Interface changes in an antibody Fv against a helix-turn-helix regulator

The target is a helix-turn-helix transcriptional regulator from Cyanophyceae: MPMRNRINELIQTLGVSAYRFAEQTGITKNTVYLLKNNPSQFPSSEVFDRIISVYKVTPNDIVEWYPEGGDQGATDR

The starting Fv, with its heavy chain (HC) and light chain (LC) each numbered sequentially: VH: QVQLVESGGGLVKPGGSLRLSCAASGFTFSSYDMSWVRQAPGKGLEWVGRIENKADGSTTDYAAPVKGRFTFSRDDSKNTLYLQMSSLKTEDTALYYCTTDSNGRDNPYVFFEYWGQGTLVTVSS VL: DIQMTQSPSSLSASVGDRVTITCRASQSISKDLNWYQQKPGKAPKFLIYAANKLAGGVPSRFRGSGSGTDFTLTISSLQPEDFATYYCQQDYRGPETFGQGTKVEIK

Predicted starting complex, target first:
Amino acid sequence: MPMRNRINELIQTLGVSAYRFAEQTGITKNTVYLLKNNPSQFPSSEVFDRIISVYKVTPNDIVEWYPEGGDQGATDR
Amino acid sequence: QVQLVESGGGLVKPGGSLRLSCAASGFTFSSYDMSWVRQAPGKGLEWVGRIENKADGSTTDYAAPVKGRFTFSRDDSKNTLYLQMSSLKTEDTALYYCTTDSNGRDNPYVFFEYWGQGTLVTVSS
Amino acid sequence: DIQMTQSPSSLSASVGDRVTITCRASQSISKDLNWYQQKPGKAPKFLIYAANKLAGGVPSRFRGSGSGTDFTLTISSLQPEDFATYYCQQDYRGPETFGQGTKVEIK
Repeated sequence: MPMRNRINELIQTLGVSAYRFAEQTGITKNTVYLLKNNPSQFPSSEVFDRIISVYKVTPNDIVEWYPEGGDQGATDR
Repeated sequence: QVQLVESGGGLVKPGGSLRLSCAASGFTFSSYDMSWVRQAPGKGLEWVGRIENKADGSTTDYAAPVKGRFTFSRDDSKNTLYLQMSSLKTEDTALYYCTTDSNGRDNPYVFFEYWGQGTLVTVSS
Repeated sequence: DIQMTQSPSSLSASVGDRVTITCRASQSISKDLNWYQQKPGKAPKFLIYAANKLAGGVPSRFRGSGSGTDFTLTISSLQPEDFATYYCQQDYRGPETFGQGTKVEIK
């Protein structure tokens, strides 16, 4: 089962542009776009730290284990 | 061939309003972030703000001097970018360019690649 | 905001000269530095991105270099069509900011 980043969803939930997200977190604009546009790309530990420090979210808001179609195991969602 | 054509500039008194348009062709408009950049007569370039592509929710960012007074919008069905200006000041006098910002998904390094010829806004009492 | 300072503000040169323009950022911007050319009465023309990558159709006499805070645009042999104002611009962090410009004039 693939792991994927949730950066695109997080940015949209926060209601900021990708540019403002980069500015507020100090993550480079290129890294933000890479993650936002490539859910299979896994964030570095520094990226986690920067996001959590600024927005007080959890690692679960940043990445997820995503069972395909919900047929691979129990999920409450 | 990529083309950006601005229109709607003119003479306006301080405190007035004006709406600029930018008609786009030759590329997939809805996939691009777009910016406005202005140039006061005889001066350098100043970024005014950005509107993100449709897939990213068309979210806007504004430079500090114009925040709260300028509003960007886009109509992807008409390939057109809009700049609504209000509470205009004499320091807003400039040639206003629309530009392609980044399309992020294909080439995140290329910024302000294509420019229109600009439309002149003169704010004078 | 990241301030971009160009040097010199203007210069005079002859056809065939080597021309060097510098751009300094107020903080490290990695290689996120672009260059534009603007002729009088015309829109800016995109020239270089990522400090050293030429835009399509830009002649090889143009060269960008640098990283961090110090960047250089070099024209190895100035041509008549190169007399223009050159701007650097950072895209490392919003708001995007431009240098004040360097005007290259005929001697």

All structures here are computer models, and effects on binding are predicted from them rather than measured.

1. The first variant is HC Thr59→His + LC Asp91→Trp. In the starting design, our initial baseline, Thr59 in CDR-H2 rests against target Ser17, and Asp91 in CDR-L3 grazes target Lys29. The variant scores below the baseline and is dropped. Its pose is too uncertain to show new contacts, and this result alone cannot say which change is responsible.

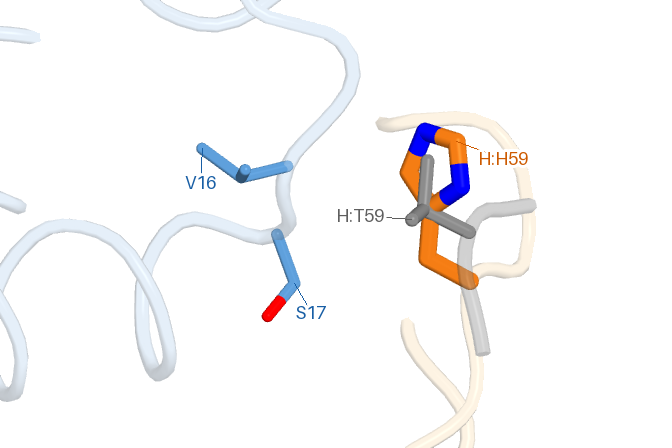
HC Thr59→His beside target Val16 and Ser17, with the old side chain gray, the new one orange and target residues blue. Dashes in these pictures mark polar contacts in a single prediction; the text follows the consensus of the predictions, so the two can differ.

2. LC Asp91→Trp is now made alone, replacing the aspartate at the edge of target Lys29. It is predicted to bind worse than the baseline, again without a reliable pose. Tryptophan could therefore account for the previous result, perhaps because its indole ring needs more room than this site offers.

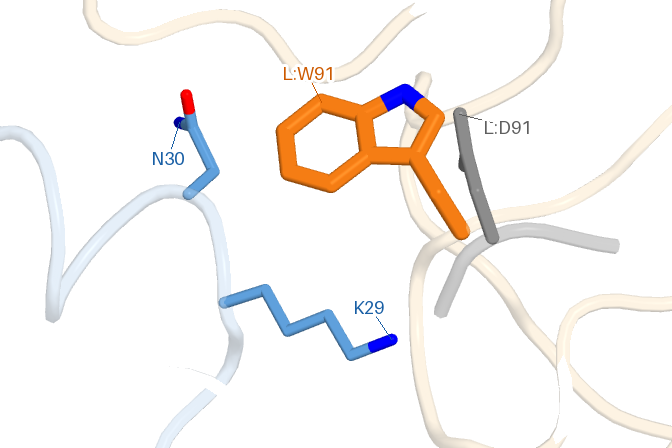
LC Asp91→Trp with target Lys29 and Asn30.

3. HC Glu52→Leu + LC Asp32→Trp replaces two acidic residues. Glu52 in CDR-H2 lies against target Ser17 and hydrogen-bonds to the backbone of target Ala18, while Asp32 in CDR-L1 hydrogen-bonds to target Asn30. The pair scores below the baseline. No dependable pose emerges, but neither new side chain can accept a hydrogen bond as a carboxylate does, which may explain the loss.

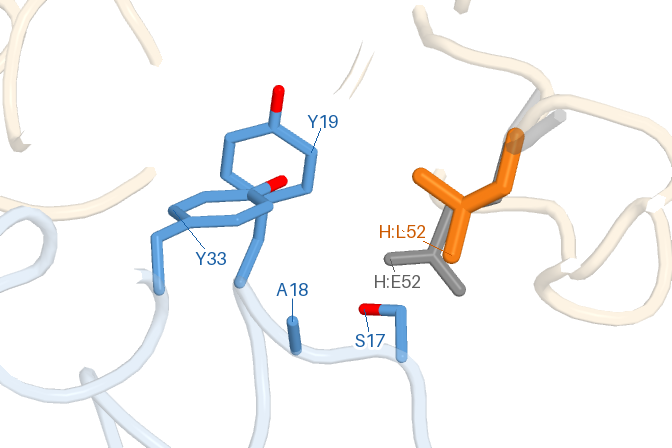
HC Glu52→Leu, overlaid on the baseline pose, with target Ser17, Ala18, Tyr19 and Tyr33.

4. HC Asp56→Leu removes a CDR-H2 salt bridge to target Lys36. Predicted binding is about the same, so Asp56 stays. The pose shifts, bringing Leu56 against target Ser17 and HC Val110 against target Lys29. HC Glu52 switches its hydrogen bond from target Ala18 to Ser17, and HC Thr59 loses its packing. HC Asp106 takes over the salt bridge, a substitution that plausibly keeps the balance even.

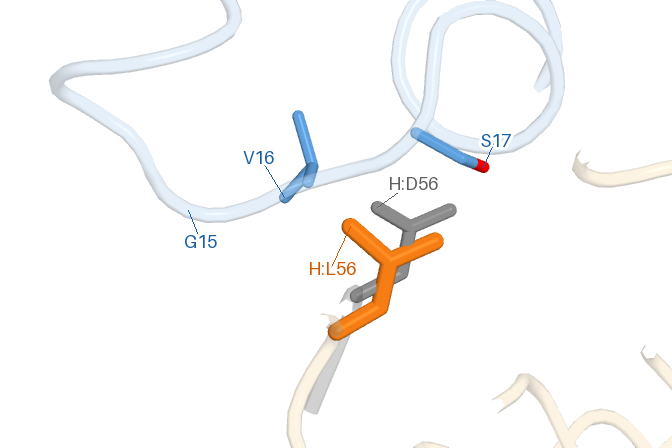
HC Asp56→Leu with target Gly15, Val16 and Ser17, the old binder overlaid on the new pose.

5. LC Tyr92→Asp exchanges a CDR-L3 ring that leans on target Thr28 for a short acid. The variant scores level with the baseline and is not kept. The ring may be dispensable here, although without a trustworthy pose we cannot tell what the aspartate does.

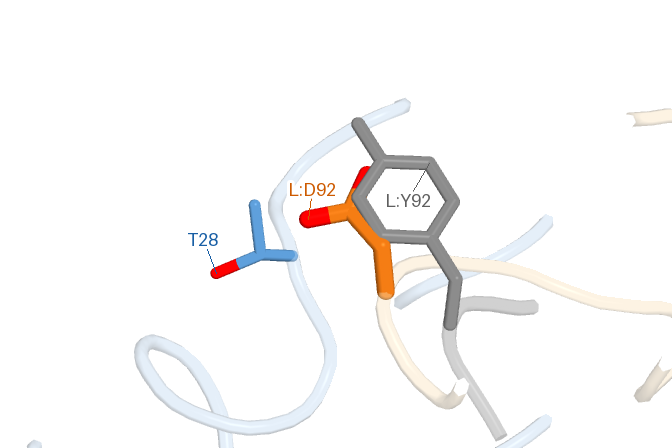
LC Tyr92→Asp next to target Thr28.

6. Next comes HC Pro108→Gly + LC Asp91→Gln. Pro108 in CDR-H3 only brushes target Asn30 and Tyr33, as Asp91 does target Lys29. This variant is predicted to bind far better and becomes the baseline. The backbones of HC Gly108 and Asn107 now hydrogen-bond to target Asn30, which lets go of LC Asp32. LC Tyr92 forms a backbone-to-backbone bond with target Lys29, and HC Arg50 bonds to target Tyr33 and no longer sits near the like charge of Lys29. Gln91 itself makes only light contact. Glycine may let the loop settle against the target helix, but the two changes share the credit.

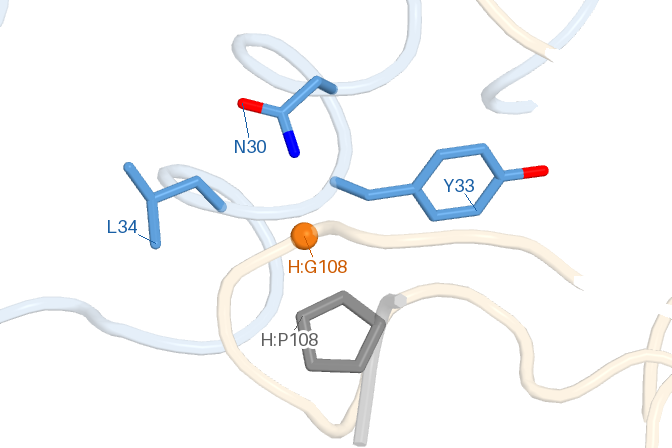
HC Pro108→Gly with target Asn30, Tyr33 and Leu34, the old binder overlaid on the new pose.

7. HC Gly108→Tyr puts a large ring on the residue whose backbone bonds to target Asn30. The result falls far below the baseline. The variant cannot be placed reliably, but the loop probably needs either the small size of glycine or the unusual backbone angles it permits.

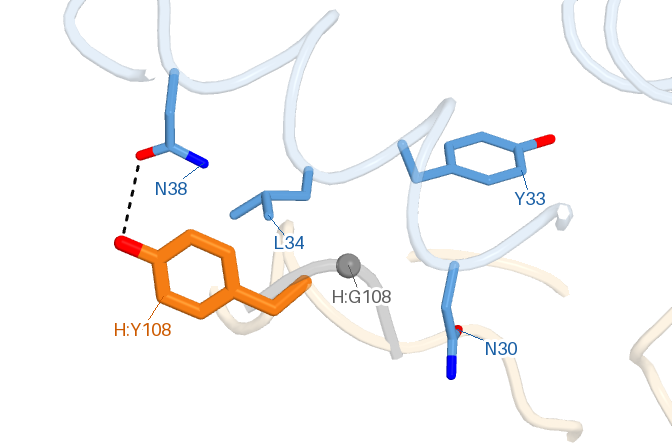
HC Gly108→Tyr among target Asn30, Tyr33, Leu34 and Asn38.

8. LC Gln91→Asp + LC Tyr92→Arg alters adjacent CDR-L3 residues. Gln91 skims target Lys29 and Asn30, while Tyr92 lies on target Thr28 and bonds to the Lys29 backbone. Predicted binding is far worse. Yet Arg92 keeps both tyrosine contacts and Asp91 still grazes target Lys29, so the contacts do not explain the drop. Either change could be responsible.

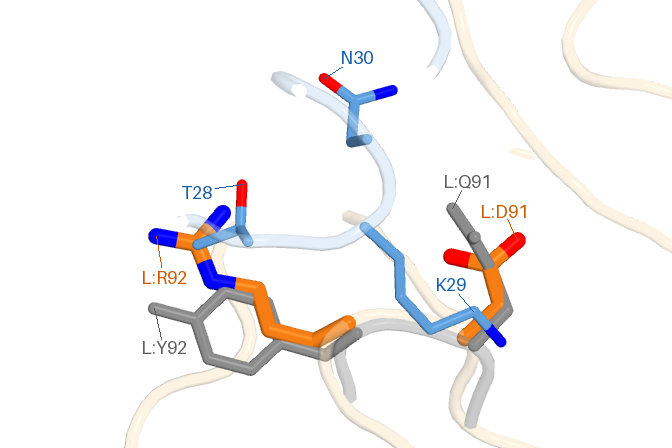
LC Gln91→Asp + LC Tyr92→Arg with target Thr28, Lys29 and Asn30.

9. In HC Asp33→Lys + HC Tyr109→Gln, the old CDR-H1 aspartate just reaches target Tyr33, and the old CDR-H3 tyrosine sits against target Asn30. The variant scores far below the baseline and has no clear pose. A new positive charge may be unwelcome on a target face carrying Lys29 and Lys36, or the loss of the ring may matter.

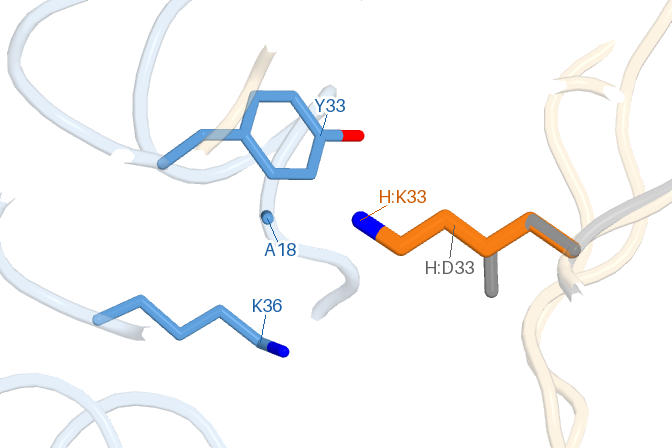
HC Asp33→Lys, overlaid on the baseline pose, with target Ala18, Tyr33 and Lys36.

10. HC Asn103→Val + LC Pro95→Tyr changes both CDR3 loops. Asn103 has a backbone hydrogen bond to target Asn37, and Pro95 lightly touches target Tyr19. The pair is predicted to bind much worse. Val103 meets target Tyr33, while Tyr95 finds no stable partner. The bond at position 103 disappears, as do those from HC Gly104, Asn107 and Arg50 to target Asn37, Asn30 and Tyr33, respectively. The nonpolar contact seems a poor exchange for that network.

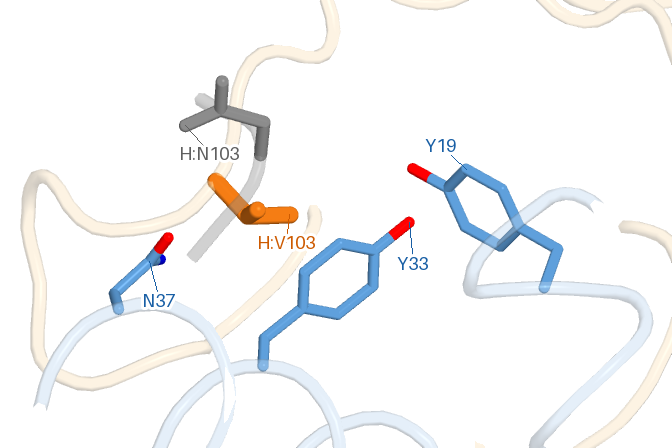
HC Asn103→Val with target Tyr19, Tyr33 and Asn37.

11. HC Asn107→Phe + HC Tyr109→Asp replaces two partners of target Asn30, the first bonded through its backbone and the second packed against it. This scores far below the baseline. Asp109 does hydrogen-bond to Asn30, but Phe107 loses the backbone bond and hardly reaches target Leu34 and Asn38. HC Arg50 also gives up its bond to target Tyr33 and approaches target Lys29. The new bond apparently cannot offset these disturbances.

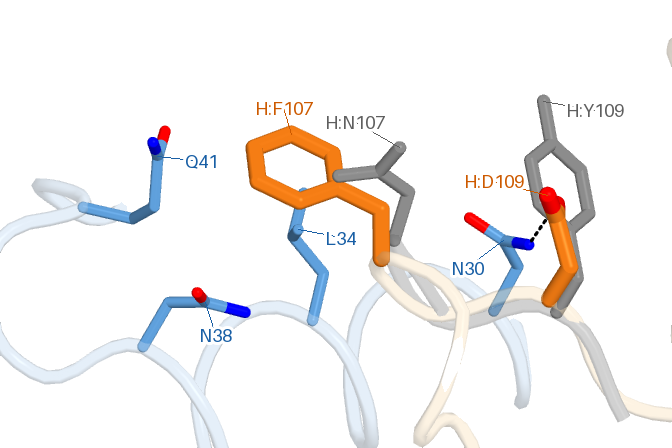
HC Asn107→Phe + HC Tyr109→Asp with target Asn30, Leu34, Asn38 and Gln41.

12. HC Asn103→Ile + HC Gly104→Thr changes the two residues whose backbones bond to target Asn37. Predicted binding falls sharply. Ile103 rests on target Tyr33, Thr104 has no lasting contact, and both bonds vanish along with the one from HC Gly108 to target Asn30. HC Arg50 again leaves target Tyr33 for the vicinity of Lys29. New bonds from HC Arg105 to target Asn38 and LC Gln91 to target Lys29 do not rescue it. Beta-branched side chains restrict backbone angles and may distort this loop.

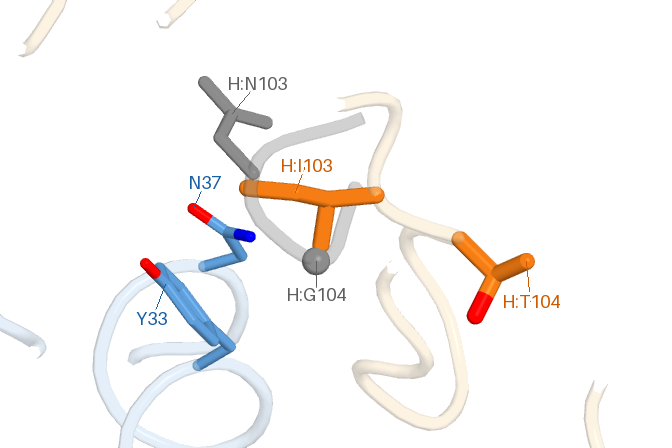
HC Asn103→Ile + HC Gly104→Thr with target Tyr33 and Asn37.

13. HC Thr59→His is made on its own, at a position where threonine touches only target Ser17. It scores above the baseline and is carried forward. His59 spreads across target Gly15, Val16 and Ser17, so its ring probably helps by covering more of this loop. In variant 1, the accompanying tryptophan or the different background may have hidden the benefit.

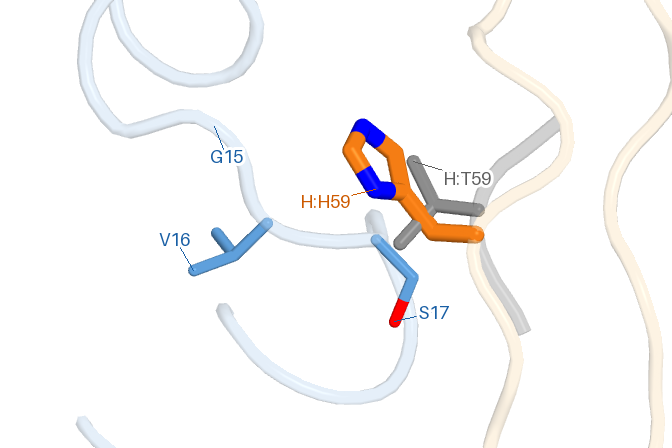
HC Thr59→His with target Gly15, Val16 and Ser17.

14. HC Asn103→Tyr + HC Gly108→Asp replaces residues with backbone bonds to target Asn37 and Asn30, respectively. The variant is predicted to bind far worse. Tyr103 lies against target Tyr33 and Asn37, and Asp108 against target Leu34, but both bonds are lost, as is that of HC Gly104. HC Arg50 leaves target Tyr19 and Tyr33 and nears Lys29, while LC Asp32 regains target Asn30. Added side-chain packing again seems to come at the expense of the loop's fit.

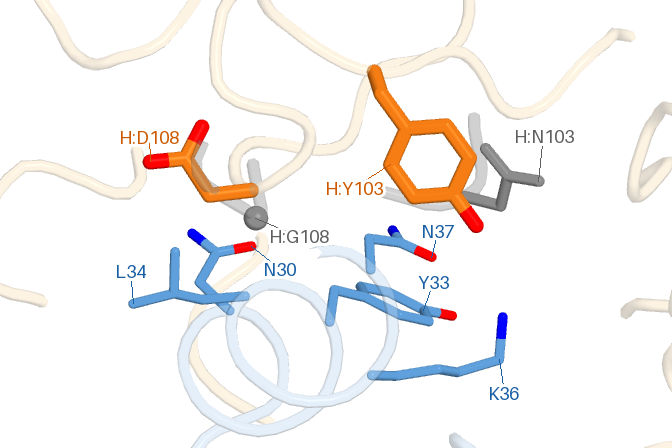
HC Asn103→Tyr + HC Gly108→Asp with target Asn30, Tyr33, Leu34, Lys36 and Asn37.

15. The next pair is HC Arg50→Leu + HC Val110→Ile. Arg50 in CDR-H2 contacts target Tyr19 and hydrogen-bonds to target Tyr33, which Val110 in CDR-H3 also touches. The pair is predicted to bind better and becomes the baseline. Leu50 keeps the Tyr19 contact, Ile110 reaches target Lys29 as well as Tyr33, and HC His59 gains a bond to the backbone of target Gly15. Removing a positive charge near Lys29, adding nonpolar packing, or both may help. The arginine's hydrogen bond is evidently not essential in this setting.

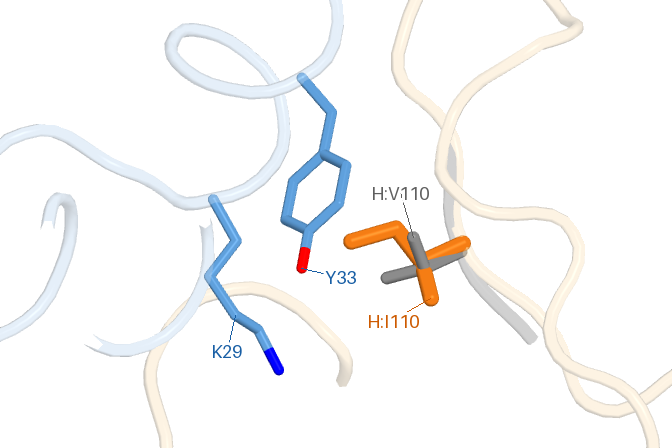
HC Val110→Ile with target Lys29 and Tyr33.

16. HC Asn103→His + HC Arg105→Pro returns to CDR-H3. Asn103 touches target Tyr33 and has a backbone bond to target Asn37, which Arg105 only grazes. The variant scores about even with the baseline and is not adopted. His103 stays on Tyr33, and Pro105 makes no consistent contact. HC positions 103, 104, 107 and 108 lose their earlier backbone bonds, but HC Asn107 forms one to target Asn37, and HC Asp106 forms one to target Asn38 while contacting Leu34. The loop appears to find a different, comparable grip.

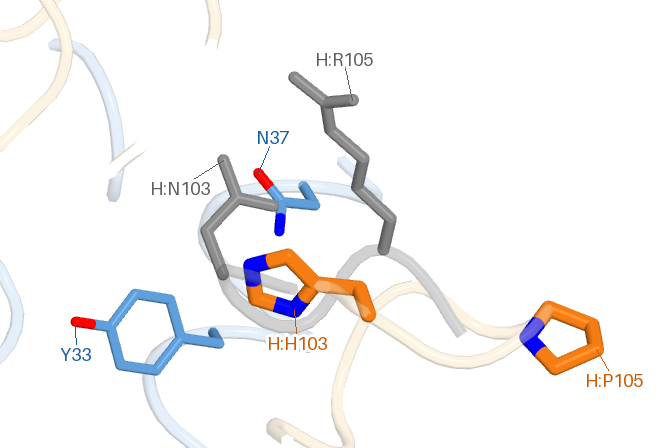
HC Asn103→His + HC Arg105→Pro with target Tyr33 and Asn37, the old binder overlaid on the new pose.

The best design overall is variant 15, predicted to bind far better than the start and modelled with a confident interface. It carries HC Arg50→Leu + HC Thr59→His + HC Pro108→Gly + HC Val110→Ile + LC Asp91→Gln.

Its sequence is: VH: QVQLVESGGGLVKPGGSLRLSCAASGFTFSSYDMSWVRQAPGKGLEWVGLIENKADGSHTDYAAPVKGRFTFSRDDSKNTLYLQMSSLKTEDTALYYCTTDSNGRDNGYIFFEYWGQGTLVTVSS VL: DIQMTQSPSSLSASVGDRVTITCRASQSISKDLNWYQQKPGKAPKFLIYAANKLAGGVPSRFRGSGSGTDFTLTISSLQPEDFATYYCQQQYRGPETFGQGTKVEIK

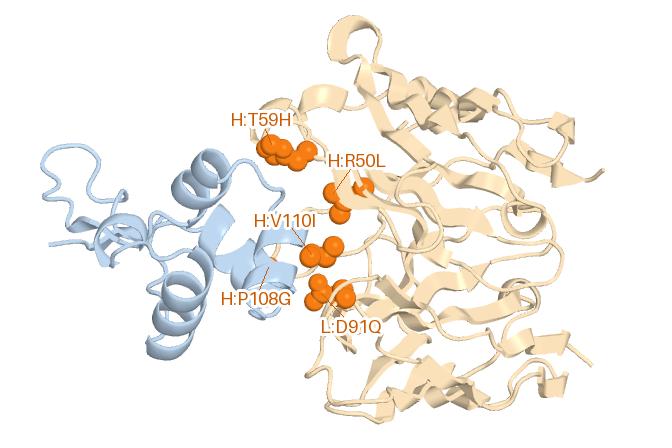
The final complex, with the target pale blue, the binder pale orange and side chains that differ from the start as orange spheres.

Against this target, the predictions favor a CDR-H3 whose backbone can hydrogen-bond along the helix: HC Asn103 and Gly104 to target Asn37, and HC Asn107 and Gly108 to target Asn30. Glycine is the preferred residue among those tried at HC 108. They also favor nonpolar side chains nearby, with HC Trp47 and Leu50 on target Tyr19 and HC Ile110 on target Lys29 and Tyr33, and a histidine at HC 59 covering target Gly15 to Ser17.

In the best model, acids meet the target's positive charges: HC Asp56 pairs with Lys36, HC Asp61 with Arg20 and LC Glu96 with Lys29, although Asp56 is replaceable in the starting design. HC Glu52 bonds to the backbone of target Ala18. Beside LC Gln91, LC residues 92 to 94 hold target Lys29, Gly26 and Glu23 through bonds involving backbone atoms.

The predictions disfavor bulky rings at LC 91 and HC 108. Less certainly, because the evidence comes from paired changes, they disfavor positive charge at HC 33 or HC 50, and CDR-H3 changes that give up backbone hydrogen bonds without building a comparable network.